# Fitting an antibody to the strands and helix of a TonB protein

How does a binder grip a surface where acidic and basic side chains crowd around small nonpolar patches? Covering those patches displaces water, yet any charge buried along the way needs a partner. That is our problem with this TonB family protein from Acinetobacter. Everything we conclude about binding comes from computed structures, and nothing is measured.

The target: QWSRSPRLTVSPKDLQGEARSVVVLIEAEEKGKITNVRVTRSSGIPSLDDKVVRAVRSAKVKPYMENGVAYPSIAEQPCEVTP

The starting antibody Fv: VH: EVQLQESGPSLVKPSQTLSLTCSVTGDKRRLLEYSWIRKFPGNKLEYMGYIIPKNRKYYHPSLKSRISITRDTSKNQHYLQLSSVTTEDTATYYCANLLLNYWGEGTLVTVSA VL: DIVLTQSPATLSVTPGDSVSLSCRASQSYTLQVHWYQQKSHESPRLLIKYTKQRESGIPSRFSGSGSGTDFTLSINSVETEDFGMYFCQQFFYLPYTFGGGTKLEIK

This is the structural model for those sequences.
């Protein structure tokens, strides 16, 4: 799914001592470049949501292929962040 | 080249269900994600909800008890149903893709006794 | 809900004037806005996506800027075809929301 995985640095303060999750909606163009990231379920911590979105935005996905043809893609991606 | 067209009745009575169809033609990119938006008298736009691949859906919280968005991929059609309508549901209804760069022409639906 | 407040509500100008339309968001994180034009009896047309990216086919006199809570659509040297309604929209947090619009009209 990822051709370049998200890189996220999170401090224990960012998590307020608990595991958190964010669900994002990822849009990518034919070559796997991510063109948009939106939050569909917030972690409850806006600054963490922002860090997750930035990390995902800098990543790449494997192109979606159908019969040898690449297409733009859109998918939900759960992101778990633990201390 | 991608064309979206709304169809359905232009007049609906209060308490009935508003049902609209969005038909897509000319789409070599195979749009699989659709949004419904409505524009009230007075130029207020409301994002109603979307459907994306694997039948994942989102509905605006104020509508979630009354709205259904579905699709038939074999027909390249998406559907909006809004139950228990009132005159406050009078609006121009648009279908669009998720990025909102392709919009249908819009269809005015009037809710009136 | 993120509220988008557009100002002014109406902007009366002469062709050739340069103008700026404001969109202010009630909350600020990685927020990106899109700008749409809607002329009478037409569907909205996407002008600017992701705050600054001009959509294909949109004249270069249109540009977008901003960050945080403050976003601007600029039209350099307004042409007669530019009169109509302009809306900003956010796509970051559900529910997605539109601004109330700015009407650009001829003076």

Numbering runs sequentially along each chain. Antibody residues are marked heavy or light; all others are the target's.

## The strand face

Trial 1 combines heavy L99F with light Y29K, Y93L and L94R. The original residues rest, respectively, on Glu27, Pro46, Val39 and Thr40, and light Tyr93 also hydrogen-bonds to Asp49. Once these swaps are introduced, the antibody becomes a far weaker predicted binder. No reliable pose emerges, so we cannot single out a cause.

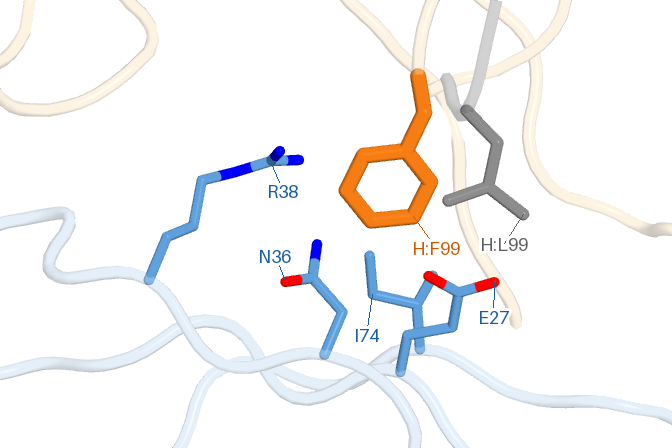
Heavy L99F near Glu27, Asn36, Arg38 and Ile74, with the old side chain gray, the new orange and the target blue. Each close-up shows one of several predicted models, with close polar atoms joined by dashes; some don't hold up in repeat predictions, and the text doesn't count them.

Trial 2 pairs heavy R56Q, at a salt bridge to Glu76, with light L94E, against Thr40. As a result, much predicted affinity is lost. The placement is uncertain, but burying a carboxylate against Thr40 may be costly.

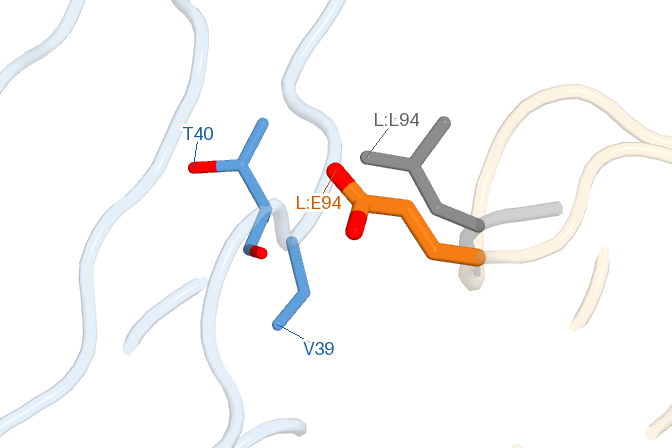
Light L94E beside Val39 and Thr40, overlaid on the earlier pose.

In trial 3, heavy E33D and L98K change two contacts with Ile74, while light F91V and Y96S replace two rings on Arg38. Placed in the best design so far, they shift modelled binding very unfavorably. Without a dependable structure, we can only suspect that Arg38 loses cover.

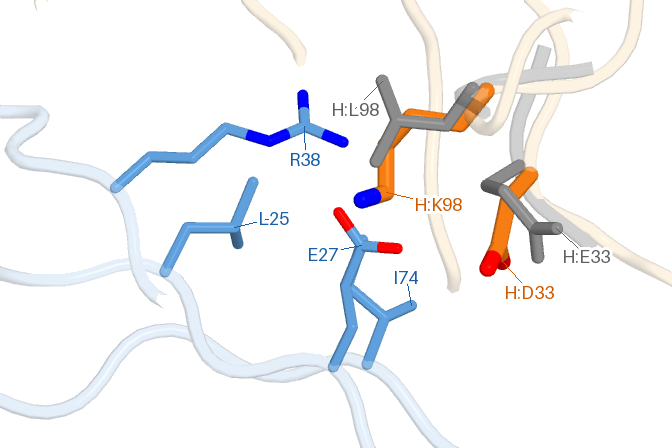
Heavy L98K and E33D near Arg38 and Ile74, overlaid on the earlier pose.

Trial 4 makes light F91L, on Arg38, and light Y93H, on Val39 and Asp49. The prediction: binding deteriorates sharply. The model settles on no clear pose, leaving the reason open.

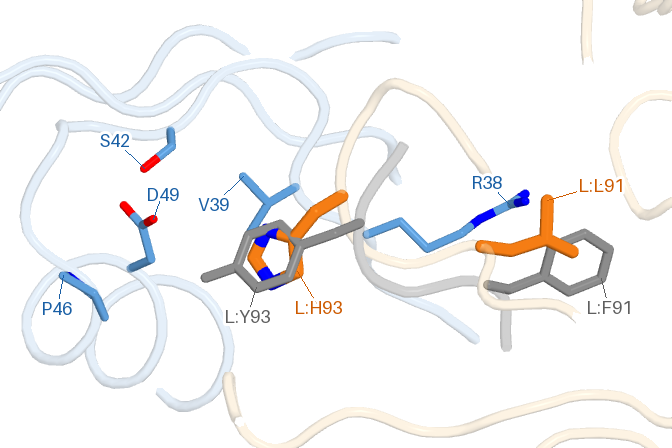
Light Y93H and F91L near Arg38, Val39 and Asp49.

Trial 5 joins heavy Y50F, which grazes Thr40 and Glu76, to light Y93R, L94V and Y96K, along Val39, Thr40 and Arg38. Once they are introduced, the expected grip is far weaker. The geometry is unresolved, though a lysine beside Arg38 could repel it.

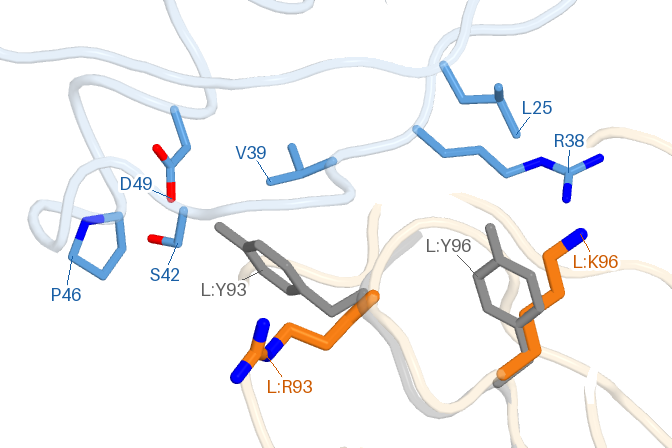
Light Y93R and Y96K near Arg38, Val39 and Asp49, overlaid on the earlier pose.

## Where strand meets helix

Trial 6 makes heavy R30K and light F92Q. The arginine contacts Tyr71 and pairs with Glu66; the phenylalanine covers Arg38, Val39 and Val53, its backbone bonded to Val39. As a result of these swaps, predicted affinity is lost. No trustworthy pose remains, but glutamine plausibly covers the valines less well than a ring.

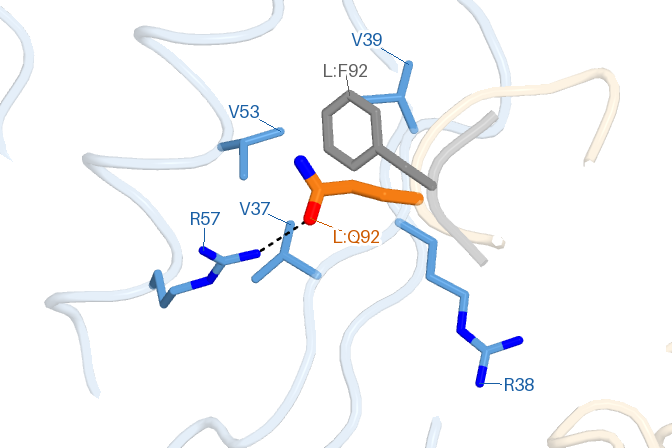
Light F92Q near Arg38, Val39 and Val53.

Trial 7 makes light F92Y, at that same ring, and light Y93V, at the tyrosine touching Val39 and Asp49. Placed in the best design so far, the pair shifts predicted binding very favorably, and we carry both forward.

Light Tyr92 keeps the backbone bond and both valine contacts, and adds a hydrogen bond to Asp50. Light Val93 touches only Val39. Elsewhere, heavy Leu32 settles on Pro72, Ser73 and Ile74, while heavy Leu98 leaves Ile74. A ring with a polar tip seems suited to valines bordered by an acid, though we cannot separate the two swaps.

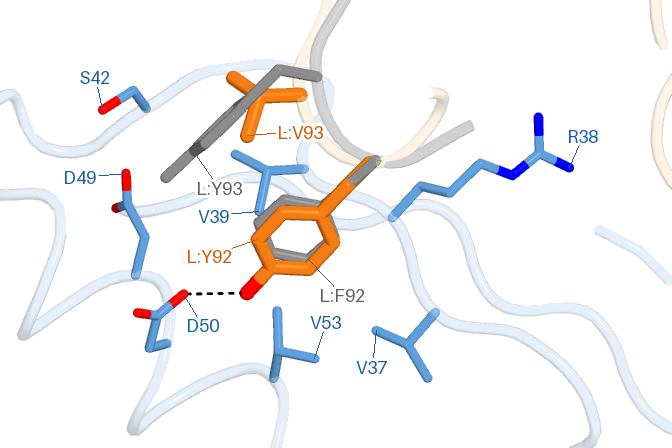
Light F92Y and Y93V near Val39, Asp49, Asp50 and Val53.

Trial 8 makes light Y29H and Y96Q. The first tyrosine now lies on Pro46 and hydrogen-bonds to Ser42 and Asp49; the second lies on Arg38 and bonds to it. The modelled outcome: binding deteriorates steeply. The complex is poorly defined; perhaps the smaller replacements cannot both pack and reach those partners.

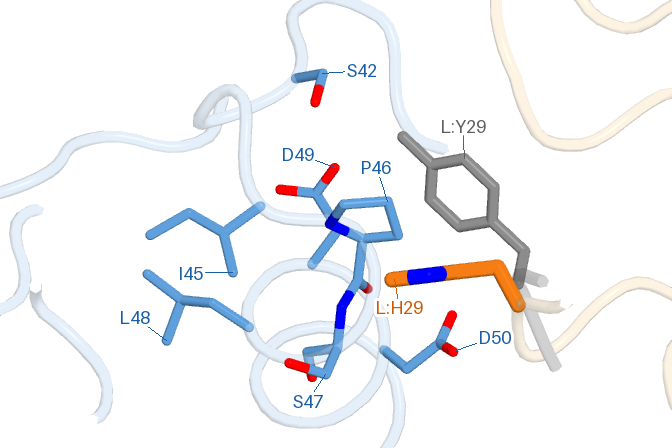
Light Y29H near Ser42, Pro46 and Asp49, overlaid on the earlier pose.

Trial 9 brings light F91Q, on Arg38, and light L94I, where leucine touches Thr40 and shares a backbone bond with Val39. Once both are introduced, the antibody is predicted to bind more weakly. Light Ile94 preserves those contacts, while light Gln91 trades packing for a backbone bond to Arg38. Heavy Leu32 loses its patch as other contacts form. Giving up the ring without gaining a countercharge may contribute.

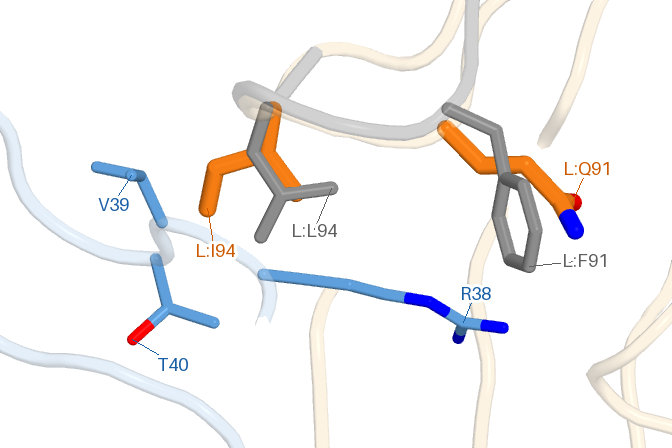
Light L94I and F91Q near Arg38, Val39 and Thr40.

## The acidic flanks

Trial 10 combines heavy E33K with light S28W, T30H and L94R. Heavy Glu33 pairs with Arg38, close to Glu27. Light Ser28 brushes Pro46 and Asp50, light Thr30 bonds to Asp50, and light Leu94 touches Thr40. As a result of the swaps, computed affinity falls a long way. There is no firm pose, but the charge reversal could repel Arg38.

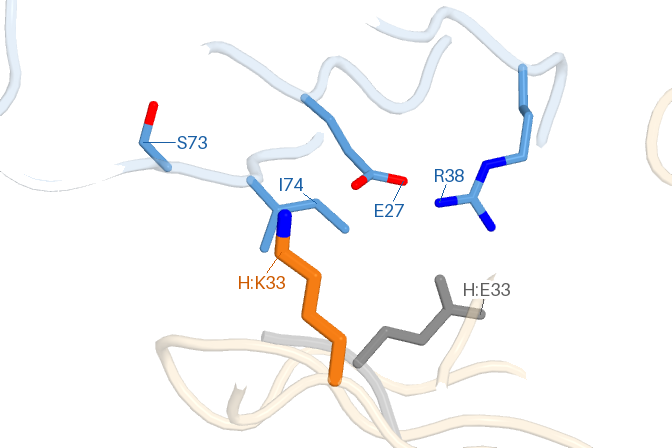
Heavy E33K near Glu27 and Arg38, overlaid on the earlier pose.

Trial 11 makes heavy Y50R, on Leu25, with light Q27G, at the fringe of Pro46, Y29F, at the bonds to Ser42 and Asp49, and V93I, on Val39. Placed in the best design so far, these shift expected binding strongly for the worse. The pose is doubtful, although phenylalanine necessarily forfeits the hydroxyl's hydrogen bonds.

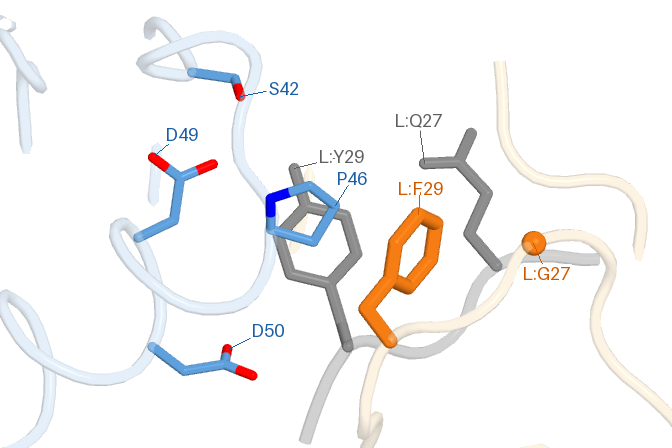
Light Y29F and Q27G near Ser42, Pro46 and Asp49, overlaid on the earlier pose.

Trial 12 repeats heavy Y50R, on Leu25, with light Y92L, V93M and L94I, which line Val39 and reach Asp50, Val53 and Thr40. The prediction: binding deteriorates badly. No convincing complex forms; one possible cost is that light Leu92 has no hydroxyl for Asp50.

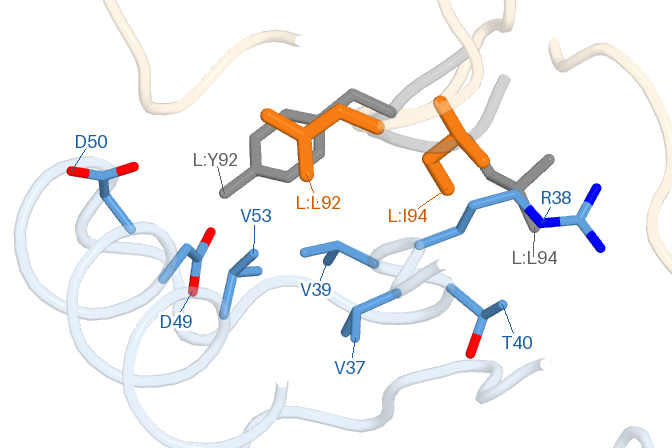
Light Y92L and L94I near Val39, Thr40, Asp50 and Val53.

Trial 13 pairs heavy L99H, which skims Glu27 and Asn36, with light T30M, where side chain and backbone both bond to Asp50. Once they are introduced, the modelled binder is neither tighter nor weaker, and we keep neither swap. Heavy His99 bonds to Glu27 and Arg38. Light Met30 retains the backbone bond and spreads over Asp50, Val53 and Arg54. Losing the threonine hydroxyl and some heavy Leu32 contacts may offset these gains.

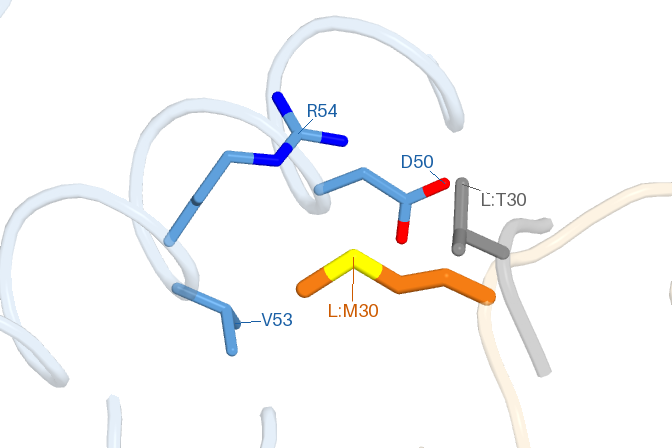
Light T30M near Asp50, Val53 and Arg54.

## Around Arg38 and along the helix

Trial 14 makes heavy E33W and light F91Q, both at contacts with Arg38, plus light T30K, at Asp50, and light L94W, at Thr40. As a result, a great deal of predicted affinity is lost. We have no secure pose, though two tryptophans might crowd the strand face.

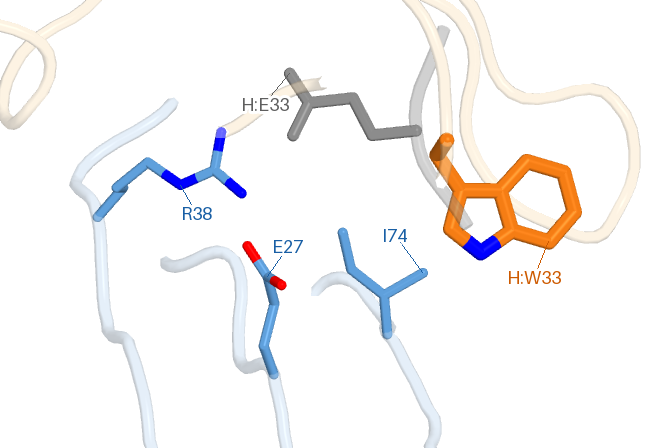
Heavy E33W near Glu27, Arg38 and Ile74, overlaid on the earlier pose.

Trial 15 makes heavy L31Y and L98F, where neither leucine has a steady contact, with light T30M, at Asp50, and light F91D, on Arg38. Placed in the best design so far, they shift predicted binding favorably, and all four stay.

Heavy Phe98 spans Leu25, Arg38 and Ile74, and light Asp91 makes a salt bridge and a backbone bond to Arg38. Light Met30 again covers the helix. Heavy Tyr31 merely brushes Glu66, and heavy Leu32 lets go. Giving Arg38 both a ring and a countercharge may explain the gain, but no swap is tested alone.

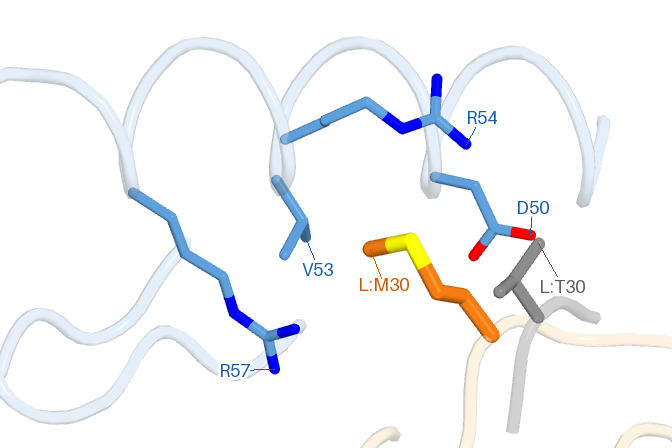
Light T30M near Asp50, Val53, Arg54 and Arg57.

Trial 16 makes light M30W, on Asp50, Val53 and Arg54, and light Y96D, at the edge of Leu25 and Arg38. The computed outcome: binding deteriorates. Light Trp30 misses Val53, and light Asp96 hardly reaches Arg38. Light Asp91 loses its backbone bond, and light Tyr92 its packing on Val39. The rigid indole may follow the helix less well than methionine.

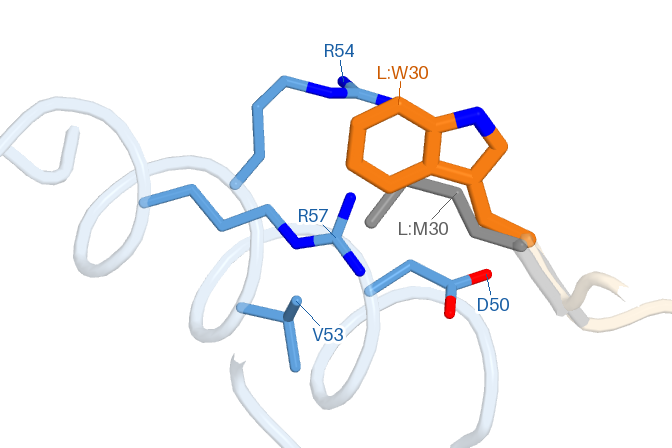
Light M30W near Asp50, Val53 and Arg54.

Trial 17 makes heavy E33L, on Ile74, and heavy R56T, at the Glu76 salt bridge. Once these are introduced, predicted binding is about the same, and neither is kept. Heavy Leu33 still touches Ile74, and heavy Thr56 rests on Glu76, suggesting that these two charges are dispensable together.

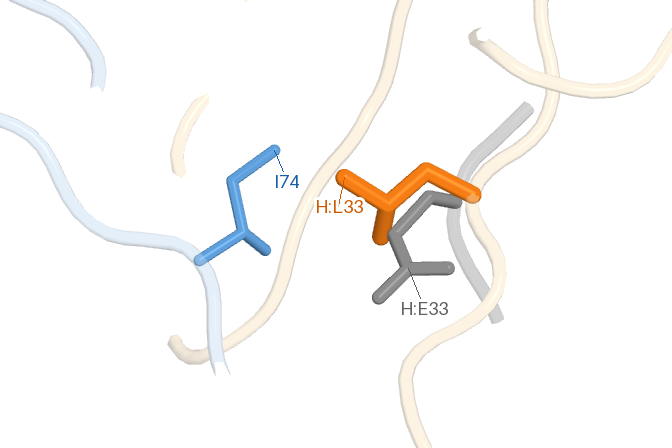
Heavy E33L beside Ile74.

Trial 18 combines heavy R30T, near Glu66 and Tyr71, and heavy E33N, on Ile74, with light Y92R and V93M, both on Val39. As a result, expected affinity drops sharply. The other replacements keep similar contacts, but light Arg92 abandons the valine packing and Asp50, bonding to the Val37 backbone. Light Met30 also loses Val53 and its backbone bond. Uncovering the valines is a likely cost.

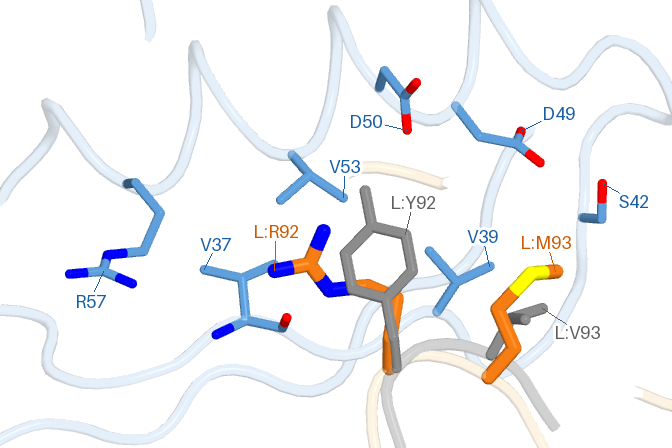
Light Y92R and V93M near Val37, Val39, Asp50 and Val53.

## The whole interface

The best design comes from trial 15, carrying heavy L31Y and L98F with light T30M, F91D, F92Y and Y93V. Its interface is confidently modelled, and its predicted binding is far better than the start's.

Its sequence: VH: EVQLQESGPSLVKPSQTLSLTCSVTGDKRRYLEYSWIRKFPGNKLEYMGYIIPKNRKYYHPSLKSRISITRDTSKNQHYLQLSSVTTEDTATYYCANFLLNYWGEGTLVTVSA VL: DIVLTQSPATLSVTPGDSVSLSCRASQSYMLQVHWYQQKSHESPRLLIKYTKQRESGIPSRFSGSGSGTDFTLSINSVETEDFGMYFCQQDYVLPYTFGGGTKLEIK

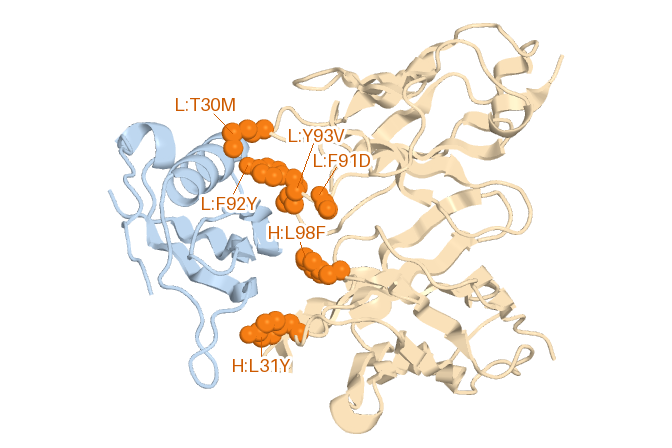
The final complex, with the target pale blue, the antibody pale orange and changed side chains as orange spheres.

So what does this target want? The predictions favor backbone bonds to Val39 from light positions 92 and 94, with a compact valine between them and leucine against Thr40. They favor tyrosines at light 92 and 29, covering nonpolar patches while bonding to Asp50 and Asp49, and flexible methionine at light 30 over Val53. Around Arg38, they favor an acid at light 91 together with a ring at heavy 98 that reaches Leu25 and Ile74.

They argue against replacing those tyrosines, placing positive charge beside Arg38, or putting charge or bulk at light 94. Because the swaps always come in groups, each preference remains an inference.